Mutating a minibinder against an Enterococcus faecalis ParB N-terminal domain-containing protein

The starting design is a helical minibinder of 64 residues, modelled against a ParB N-terminal domain-containing protein from Enterococcus faecalis. All structures here are computed, as is every verdict on whether a mutation strengthens, weakens or maintains binding; nothing is measured.

Target: MGKLIGKLYETKDYSKFKFLKGNRAIKEKRSLIESIEKSGILVPIDVNEKFEIIDGQTRFLIARKLNKSIPYIISKGLNLDDVIELNSTIKTWKIGDFIRKYSMDGMNEYKKLQFIVKKYKNISPSSLISLAMGNKHYDGNSQELVKTGQFSFITTRNL

Starting design: SEPEWLRDFRRVAARVALERFRELVAAASGGSPRPYSEDELRRYLFATGKEELADALPEVVFDR

Backbone model:
């Protein structure tokens, strides 16, 4: 028998939703804007009981701009600390773990990368990697290069 | 003093951020470049956590 995880709600009261610190809207794809304009949000926004958006911030921002209803699910008992604890018990490597590993292995480019990750805490590690490689947009290939020990900074001479 | 690699990173990152900002301004204006104010650029950098890169920007000519 399936487990009930949460109930589906819907509202146009956009003011009840809160953004997590450092969680910025990603550039919206035209297809997503057109889909929400035509059909509204199809995949509900995921919030905690404090109405902090866990998943769906971009969909929320688009729908708010278009005056559309927000379908959402409340994930009770989960907050930012609970999400961190769950990730700690389900062992998966995050990009920061790879950076730390290769830095500890003595790879100089990763020691530099670890330094900027600690220095620029207002920028996500994924964004810092993209900036370090001269990319205006998030690039999954850049992230894979970091994970496989192949990361290096681009220089101004090559930009 | 600051290591050369870090200074180089800041130059690259600032240039990339400026180019991204210009792209967003153009998209908001129907795909054509338009003038932008210093306040617009500063707000973008602050909103994206990149305010510390501002002193590594190339010289920018603003229109009002």
């Amino acid at each position: 028998m399936g487990k009930l995880i949460g109930k589906l709600y819907e509202t146009k009261d956009y003011s009840k939703f809160k953004f997590l610190k450092g969680n910025r809207a990603i550039k919206e794809k035209r297809s997503l804007i057109e889909s929400i304009e035509k059909s509204g949000i199809l995949v509900p926004i995921d919030v905690n009981e404090k109405f902090e958006i866990i998943d769906g911030q971009t969909r929320f921002l688009i729908a708010r701009k278009l005056n559309k209803s927000i379908p959402y699910i409340i994930s009770k008992g989960l907050n930012l600390d609970d999400v961190i604890e769950l990730n700690s018990t389900i062992k998966t490597w995050k990009i920061g773990d790879f950076i730390r590993k290769y830095s500890m292995d003595g790879m100089n480019e990763y020691k530099k990368l670890q330094f900027i990750v600690k220095k620029y805490k207002n920028i996500s590690p994924s964004s810092l990697i993209s900036l370090a490689m001269g990319n205006k947009h998030y690039d999954g290939n850049s992230q894979e290069l970091v994970k496989t020990g192949q990361f290096s900074f681009i220089t101004t001479r090559n930009l | 003093s600051e290591p050369e690699w870090l200074r180089d990173f800041r130059r690259v990152a600032a240039r990339v951020a400026l180019e991204r900002f210009r792209e967003l301004v153009a998209a908001a204006s129907g795909g054509s470049p338009r003038p932008y104010s210093e306040d617009e650029l500063r707000r973008y950098l602050f909103a994206t956590g990149k305010e510390e890169l501002a002193d590594a920007l190339p010289e920018v000519v603003f229109d009002r």

The binder lays its first helix along the target. At one end, W5 rests against the target's K112, F115, I116 and F153, with F9 in a largely hydrophobic pocket beside it and D8 hydrogen bonding to T156. Farther along, V12, A13 and V16 cover nonpolar surface, and E23 forms a salt bridge with K136. The third helix adds K50 and E52 near the target's I123 and Y120. Throughout, residues numbered above 100 belong to the target, and every mutation is in the binder. The starting design is the current lead at the outset.

Trial 1 combines D8G and F9L in the first helix. D8 hydrogen bonds to T156, including its backbone, while F9 sits among I116, Y120, L131, A132 and F153. The pair is predicted to diminish binding and is dropped. The variant cannot be placed reliably, so its contacts are unknown. Glycine gives up the carboxylate and tends to loosen a helix, and leucine fills less space than phenylalanine; either could be responsible.

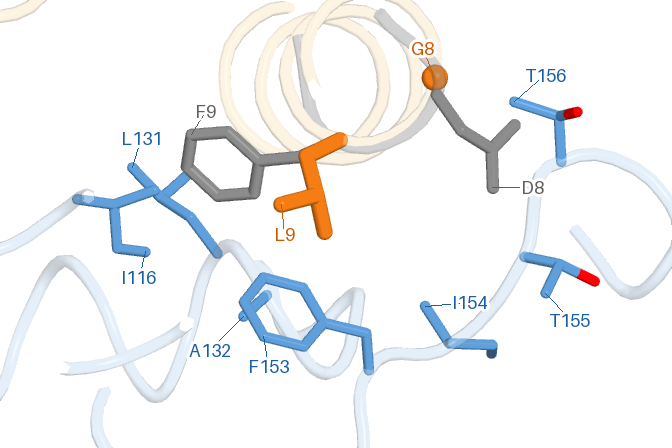
F9L and D8G laid onto the earlier pose near the target's I116, L131, F153 and T156, with old side chains gray, new ones orange and target residues blue. These views use one predicted model apiece and draw its polar contacts as dashes; some don't hold up in repeat predictions, and the text doesn't count them.

Trial 2 makes L6I and R15V. L6 lies against F115 and K119, and R15 against L159. Predicted binding is essentially unchanged, and the current lead stays. I6 keeps F115 but loses K119, V15 still meets L159, R10 gains a hydrogen bond to Y120, and V12 reaches T155. Both positions appear to accept a branched aliphatic side chain, though opposing effects could cancel.

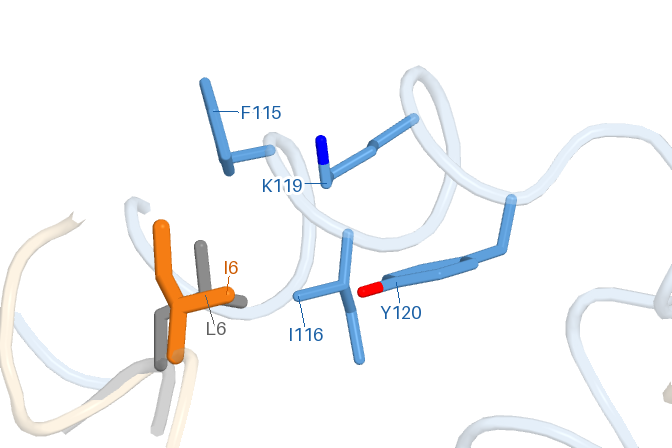
L6I beside the target's F115, I116, K119 and Y120.

Trial 3 pairs F9W, in the pocket, with E19D, at a residue that leans on K136. This variant is predicted to bind more weakly and is set aside. No dependable pose emerges. The indole may be too bulky for the space around L131 and A132, but the shorter acid at position 19 could also contribute.

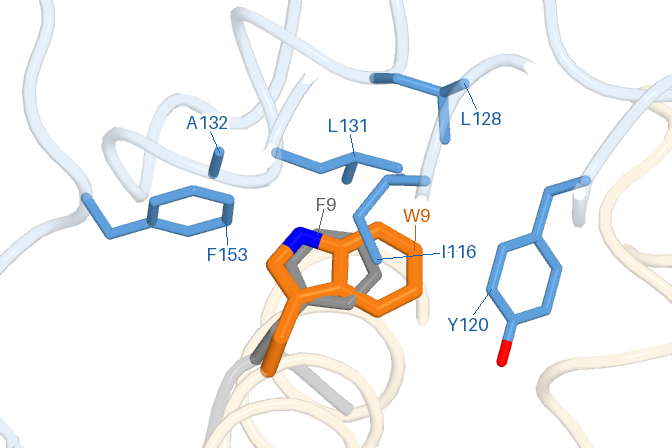
F9W among the target's I116, Y120, L128, L131, A132 and F153.

Trial 4 introduces W5F, F9H and E51K. W5 and F9 share contacts with I116 and F153, whereas E51 only grazes N122. Together the mutations are predicted to destabilize the complex, and they are discarded. The binder's position is again uncertain. A smaller ring at 5 and a more polar one at 9 would plausibly weaken the hydrophobic cluster, although the charge reversal at 51 cannot be excluded.

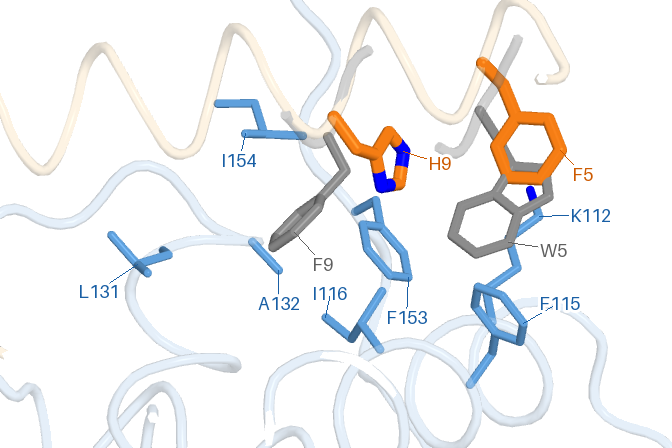
F9H and W5F laid onto the earlier pose, near the target's K112, F115, I116, L131 and F153.

Trial 5 tests F9Y alone, adding a hydroxyl to the ring that sits between I116, L131 and their neighbors. It is predicted to diminish binding, so phenylalanine stays. Even this small addition leaves no trustworthy pose. The likely explanation is a snug, nonpolar pocket that has no room for the hydroxyl or no partner to repay the cost of removing it from water.

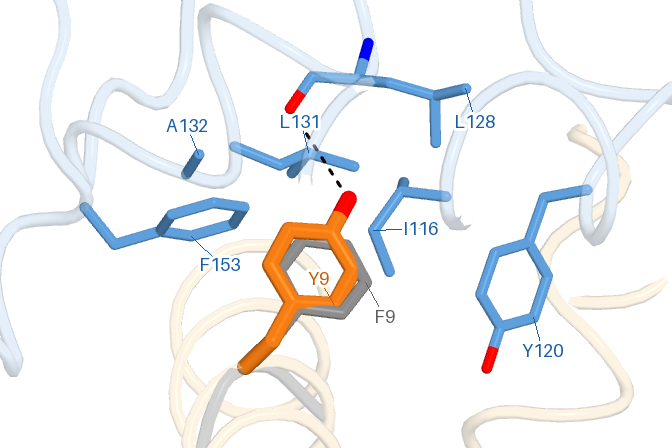
F9Y with the target's I116, Y120, L128, L131, A132 and F153.

Trial 6 joins F9L with R11D, replacing the pocket phenylalanine and an arginine that merely brushes T156. Weaker binding is predicted, and neither is kept. There is no reliable pose to inspect. Since R11 contributes little contact, suspicion falls on the leucine. All the F9 variants fit a pocket that prefers the size and shape of a plain phenyl ring, though only tyrosine is tested alone.

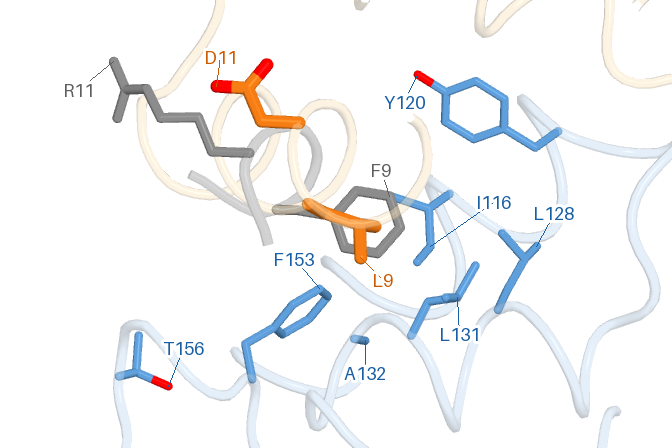
F9L and R11D near the target's I116, L131, A132, F153 and T156.

Trial 7 makes the single mutation E52F in the third helix, where the glutamate rests against Y120. It is predicted to boost binding greatly, and the variant becomes the current lead. F52 contacts both Y120 and I123, and V12 picks up T155. An aromatic ring probably suits this patch because it covers nonpolar surface without bringing a charge that needs water or a partner.

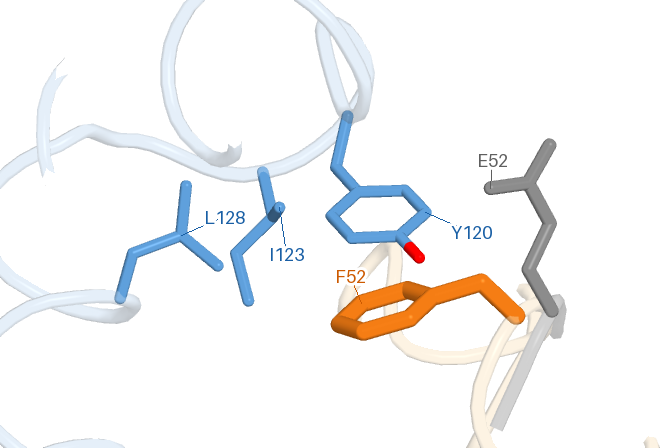
E52F by the target's Y120, I123 and L128, with the old binder laid onto the new pose.

Trial 8 applies E23D and F46A. E23 lies along K136 and forms a salt bridge with it; F46, in the second helix, has no consistent contact with the target. The complex is predicted to be strongly destabilized, and both are rejected. D23 keeps the salt bridge but not the packing. The binder shifts, V12 trades T155 for I154, and E51 loses a hydrogen bond it had been making to N122. The shorter acid may pull the helix out of place, or F46 may be needed to brace the binder's own fold.

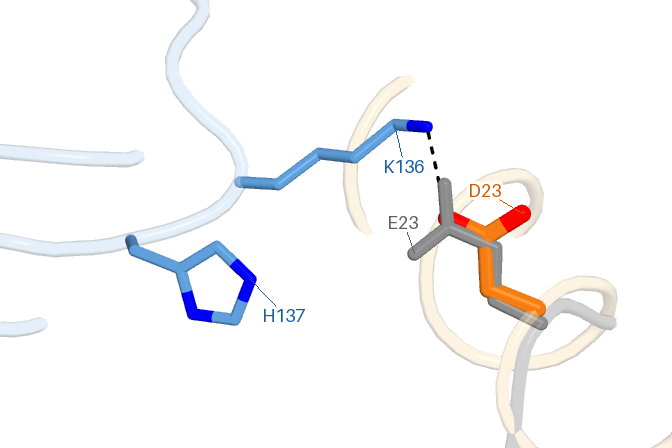
E23D next to the target's K136 and H137.

Trial 9 brings R20M and S32R. R20, in the first helix, touches H137, while S32 lies in a loop with no lasting target contact. The variant is predicted to bind more tightly and takes over as the current lead. M20 now lies against K136, and R32 stays off the interface. Methionine may help by covering the lysine's hydrocarbon stem while removing a positive charge near it, but the two mutations are not separated.

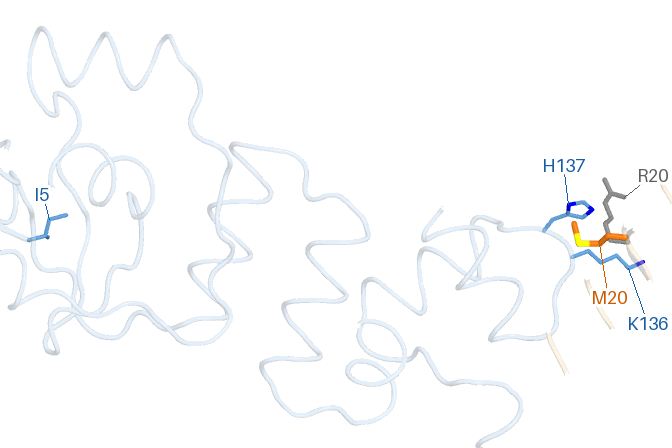
R20M near the target's I5, K136 and H137.

Trial 10 makes K50Y and A56V in the third helix. K50 contacts I123, and A56 does not engage the target. These are predicted to diminish binding and are not retained. Y50 touches L131 as well as I123, the G49 backbone hydrogen bonds to N122, and L6 gains F115. However, E51 loses its hydrogen bond to N122, and V12 swaps T155 for I154. Added bulk may unsettle the third helix, though the contacts give no clear explanation.

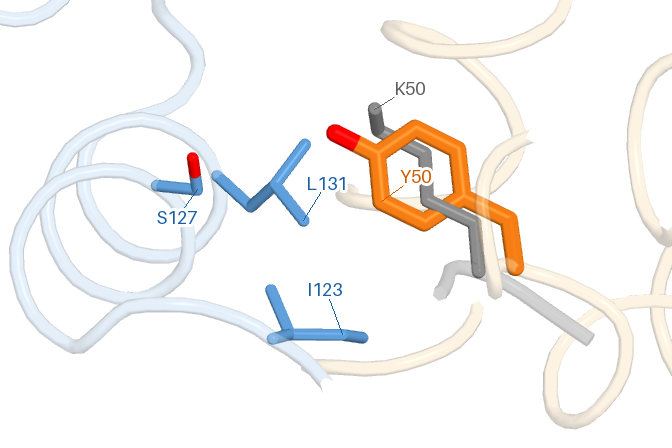
K50Y beside the target's I123, S127 and L131.

Trial 11 couples K50Y with D8E. In the current lead, K50 meets I123 and D8 rests against T155. This combination is predicted to bind more weakly and is dropped. E8 keeps T155 and Y50 again extends to L131, but the bond from E51 to N122 disappears once more. That shared loss hints that tyrosine disturbs its neighbor, without clearing the longer acid at 8.

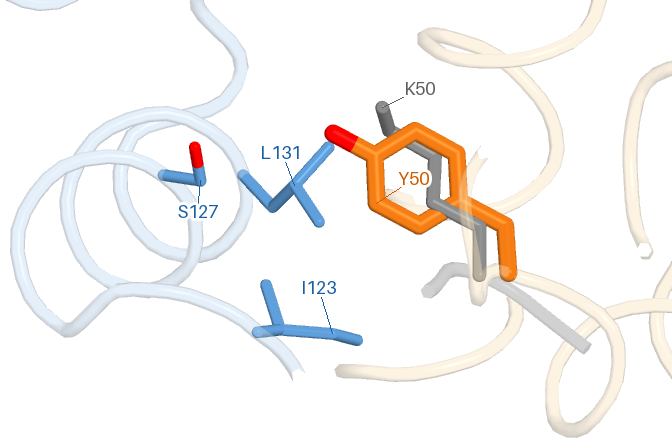
K50Y, from the variant also carrying D8E, with the target's I123, S127 and L131.

Trial 12 combines S1P, E23D and F52E. S1 has no regular target contact, E23 pairs with K136, and F52 lies on Y120. The set is predicted to destabilize the complex, leaving the current lead in place. D23 retains only the salt bridge, and E52 scarcely reaches Y120. L6 gains F115 and F9 gains Y120, while V12 moves from T155 to I154 and E51 lets go of N122. Undoing E52F is a likely cause, given trial 7, and E23D may add to it.

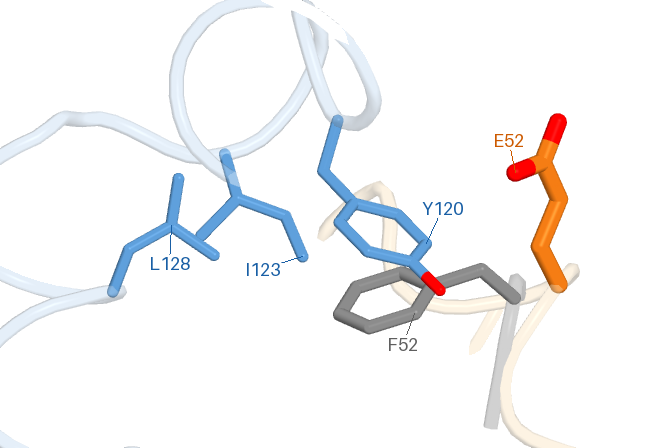
F52E near the target's Y120, I123 and L128.

Trial 13 makes R10N, E19I and F52S. R10 and E19 only skim Y120 and K136, respectively, while F52 sits against Y120. Binding is predicted to diminish sharply, and all three are discarded. N10 hydrogen bonds to Y120, I19 remains marginal, and S52 still touches Y120. Among other rearrangements, V12 leaves T155 and E23 stops packing along K136. Serine covers far less surface than phenylalanine, which fits a preference for a large nonpolar residue at 52, though the other mutations may share the blame.

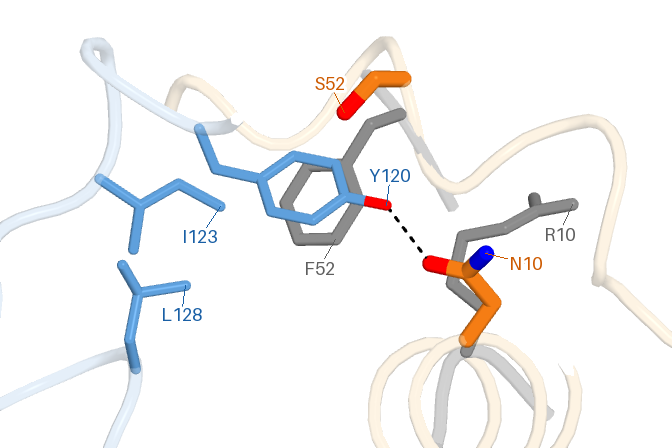
F52S and R10N by the target's Y120, I123 and L128.

Trial 14 introduces R10K, R15I and F62A. R10 is at the fringe of Y120, and neither R15 nor the third helix's F62 holds a steady contact in the current lead. The trio is predicted to stabilize the complex and is carried forward. I15 settles against L159, and D8 recovers its packing and hydrogen bonding with T156. K10 remains peripheral, and A62 stays clear of the target. Isoleucine against leucine could steady this stretch of the target, but it is not tested alone, and valine here brought no net gain alongside L6I.

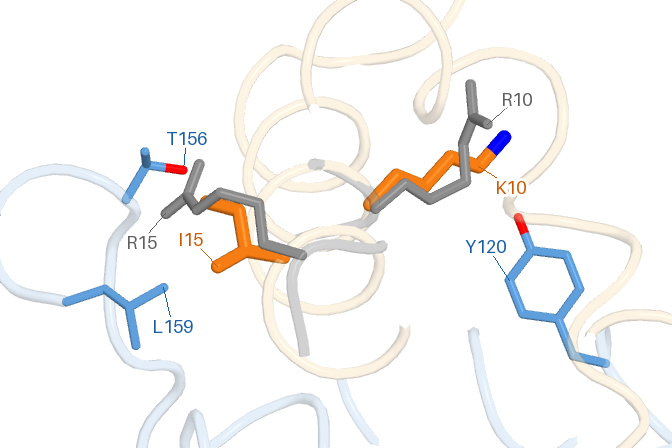
R15I and R10K with the target's Y120, T156 and L159.

Trial 15 applies D8E, A17V and K50Y. D8 contacts T155 and hydrogen bonds to T156, A17 makes no persistent contact, and K50 now spans I123 and L131. The variant is predicted to bind much more weakly and is rejected. E8 abandons both threonines for L159, V12 loses T156 and L159, and I15 loses L159. V17 only grazes L131, and Y50 reaches nothing that lysine did not. The longer acid seems to disrupt the fit along this part of the target.

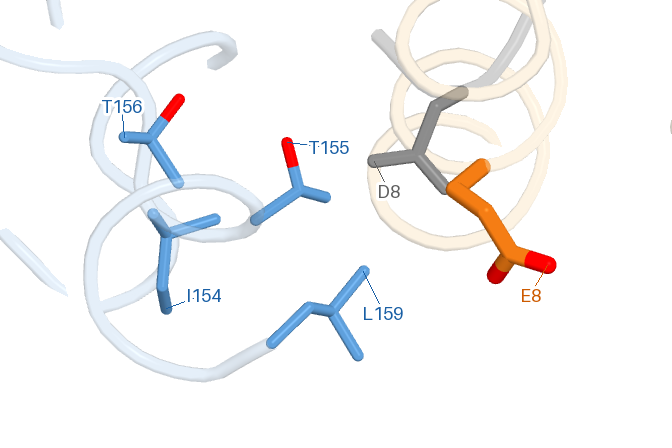
D8E near the target's I154, T155, T156 and L159.

Trial 16 combines A13G, V16T and E51K. A13 sits on L131, V16 contacts L131, G134 and K136, and E51 hydrogen bonds to N122. A large drop in binding is predicted, so none is kept. G13 hardly meets L131, T16 loses G134, and K51 comes away from the target. The binder shifts and D8 parts from T156. Less nonpolar cover over L131, a more flexible helix and the lost hydrogen bond could each contribute.

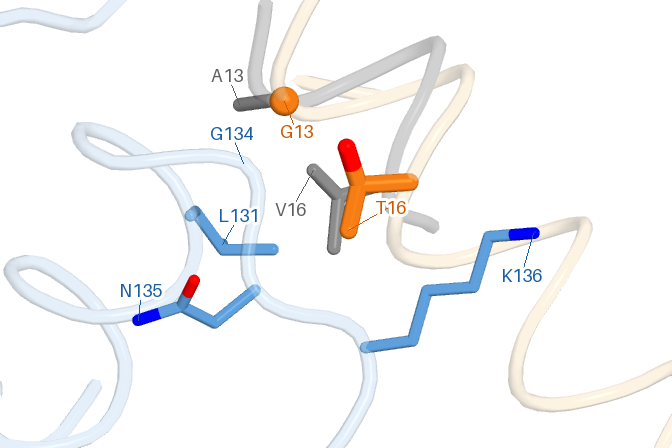
V16T and A13G by the target's L131, G134, N135 and K136, with the old binder laid onto the new pose.

Trial 17 tests D8E alone, lengthening the aspartate that touches T155 and hydrogen bonds to T156. It is predicted to diminish binding, and aspartate stays. E8 keeps only T155, while V12 loses T156 and L159, and I15 loses L159. With charge unchanged, the likely problem is reach: an extra methylene misplaces the carboxylate. The steeper decline in trial 15 suggests that A17V, K50Y or both carry a further cost.

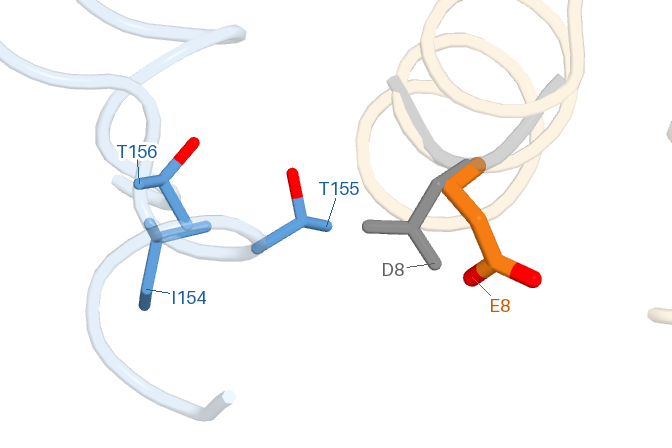
D8E beside the target's I154, T155 and T156.

The best design overall is the one from trial 14, which carries R10K, R15I, R20M, S32R, E52F and F62A. It is predicted to bind far more tightly than the starting design, and its interface is modelled with confidence.

Final design: SEPEWLRDFKRVAAIVALEMFRELVAAASGGRPRPYSEDELRRYLFATGKEFLADALPEVVADR

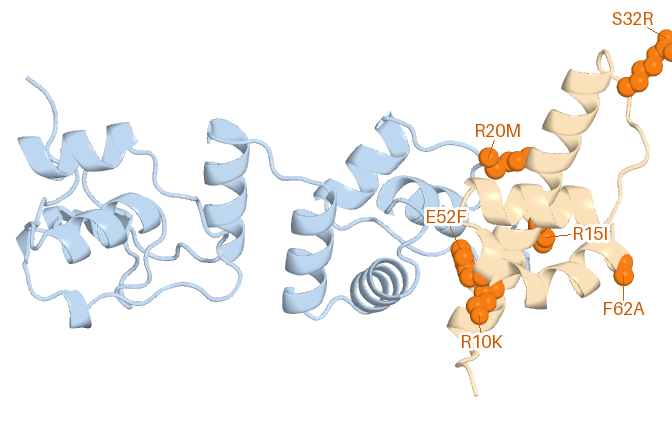
The whole final complex, with the target pale blue, the binder pale orange and side chains that differ from the start as orange spheres.

Against this target, the predictions favor a continuous nonpolar face on the binder's first helix: W5 against F115, I116 and F153, phenylalanine at 9 in the pocket by L131 and A132, and V12, A13, I15 and V16 covering the surface from L159 to L131. The clearest gain comes from phenylalanine at 52, which in the final model rests on Y120 and L128. Around this core, they favor a short acid at 8 for T156, methionine at 20 and glutamate at 23 for K136, lysine at 50 over I123 and L131, and glutamate at 51 for N122.

The predictions argue most directly against a hydroxyl on the ring at 9, a longer acid at 8 and glutamate at 52. On the weaker evidence of combined mutations, they also disfavor leucine, histidine or tryptophan at 9, serine at 52, tyrosine at 50, aspartate at 23, lysine at 51, and glycine or threonine in place of the small nonpolar residues over L131.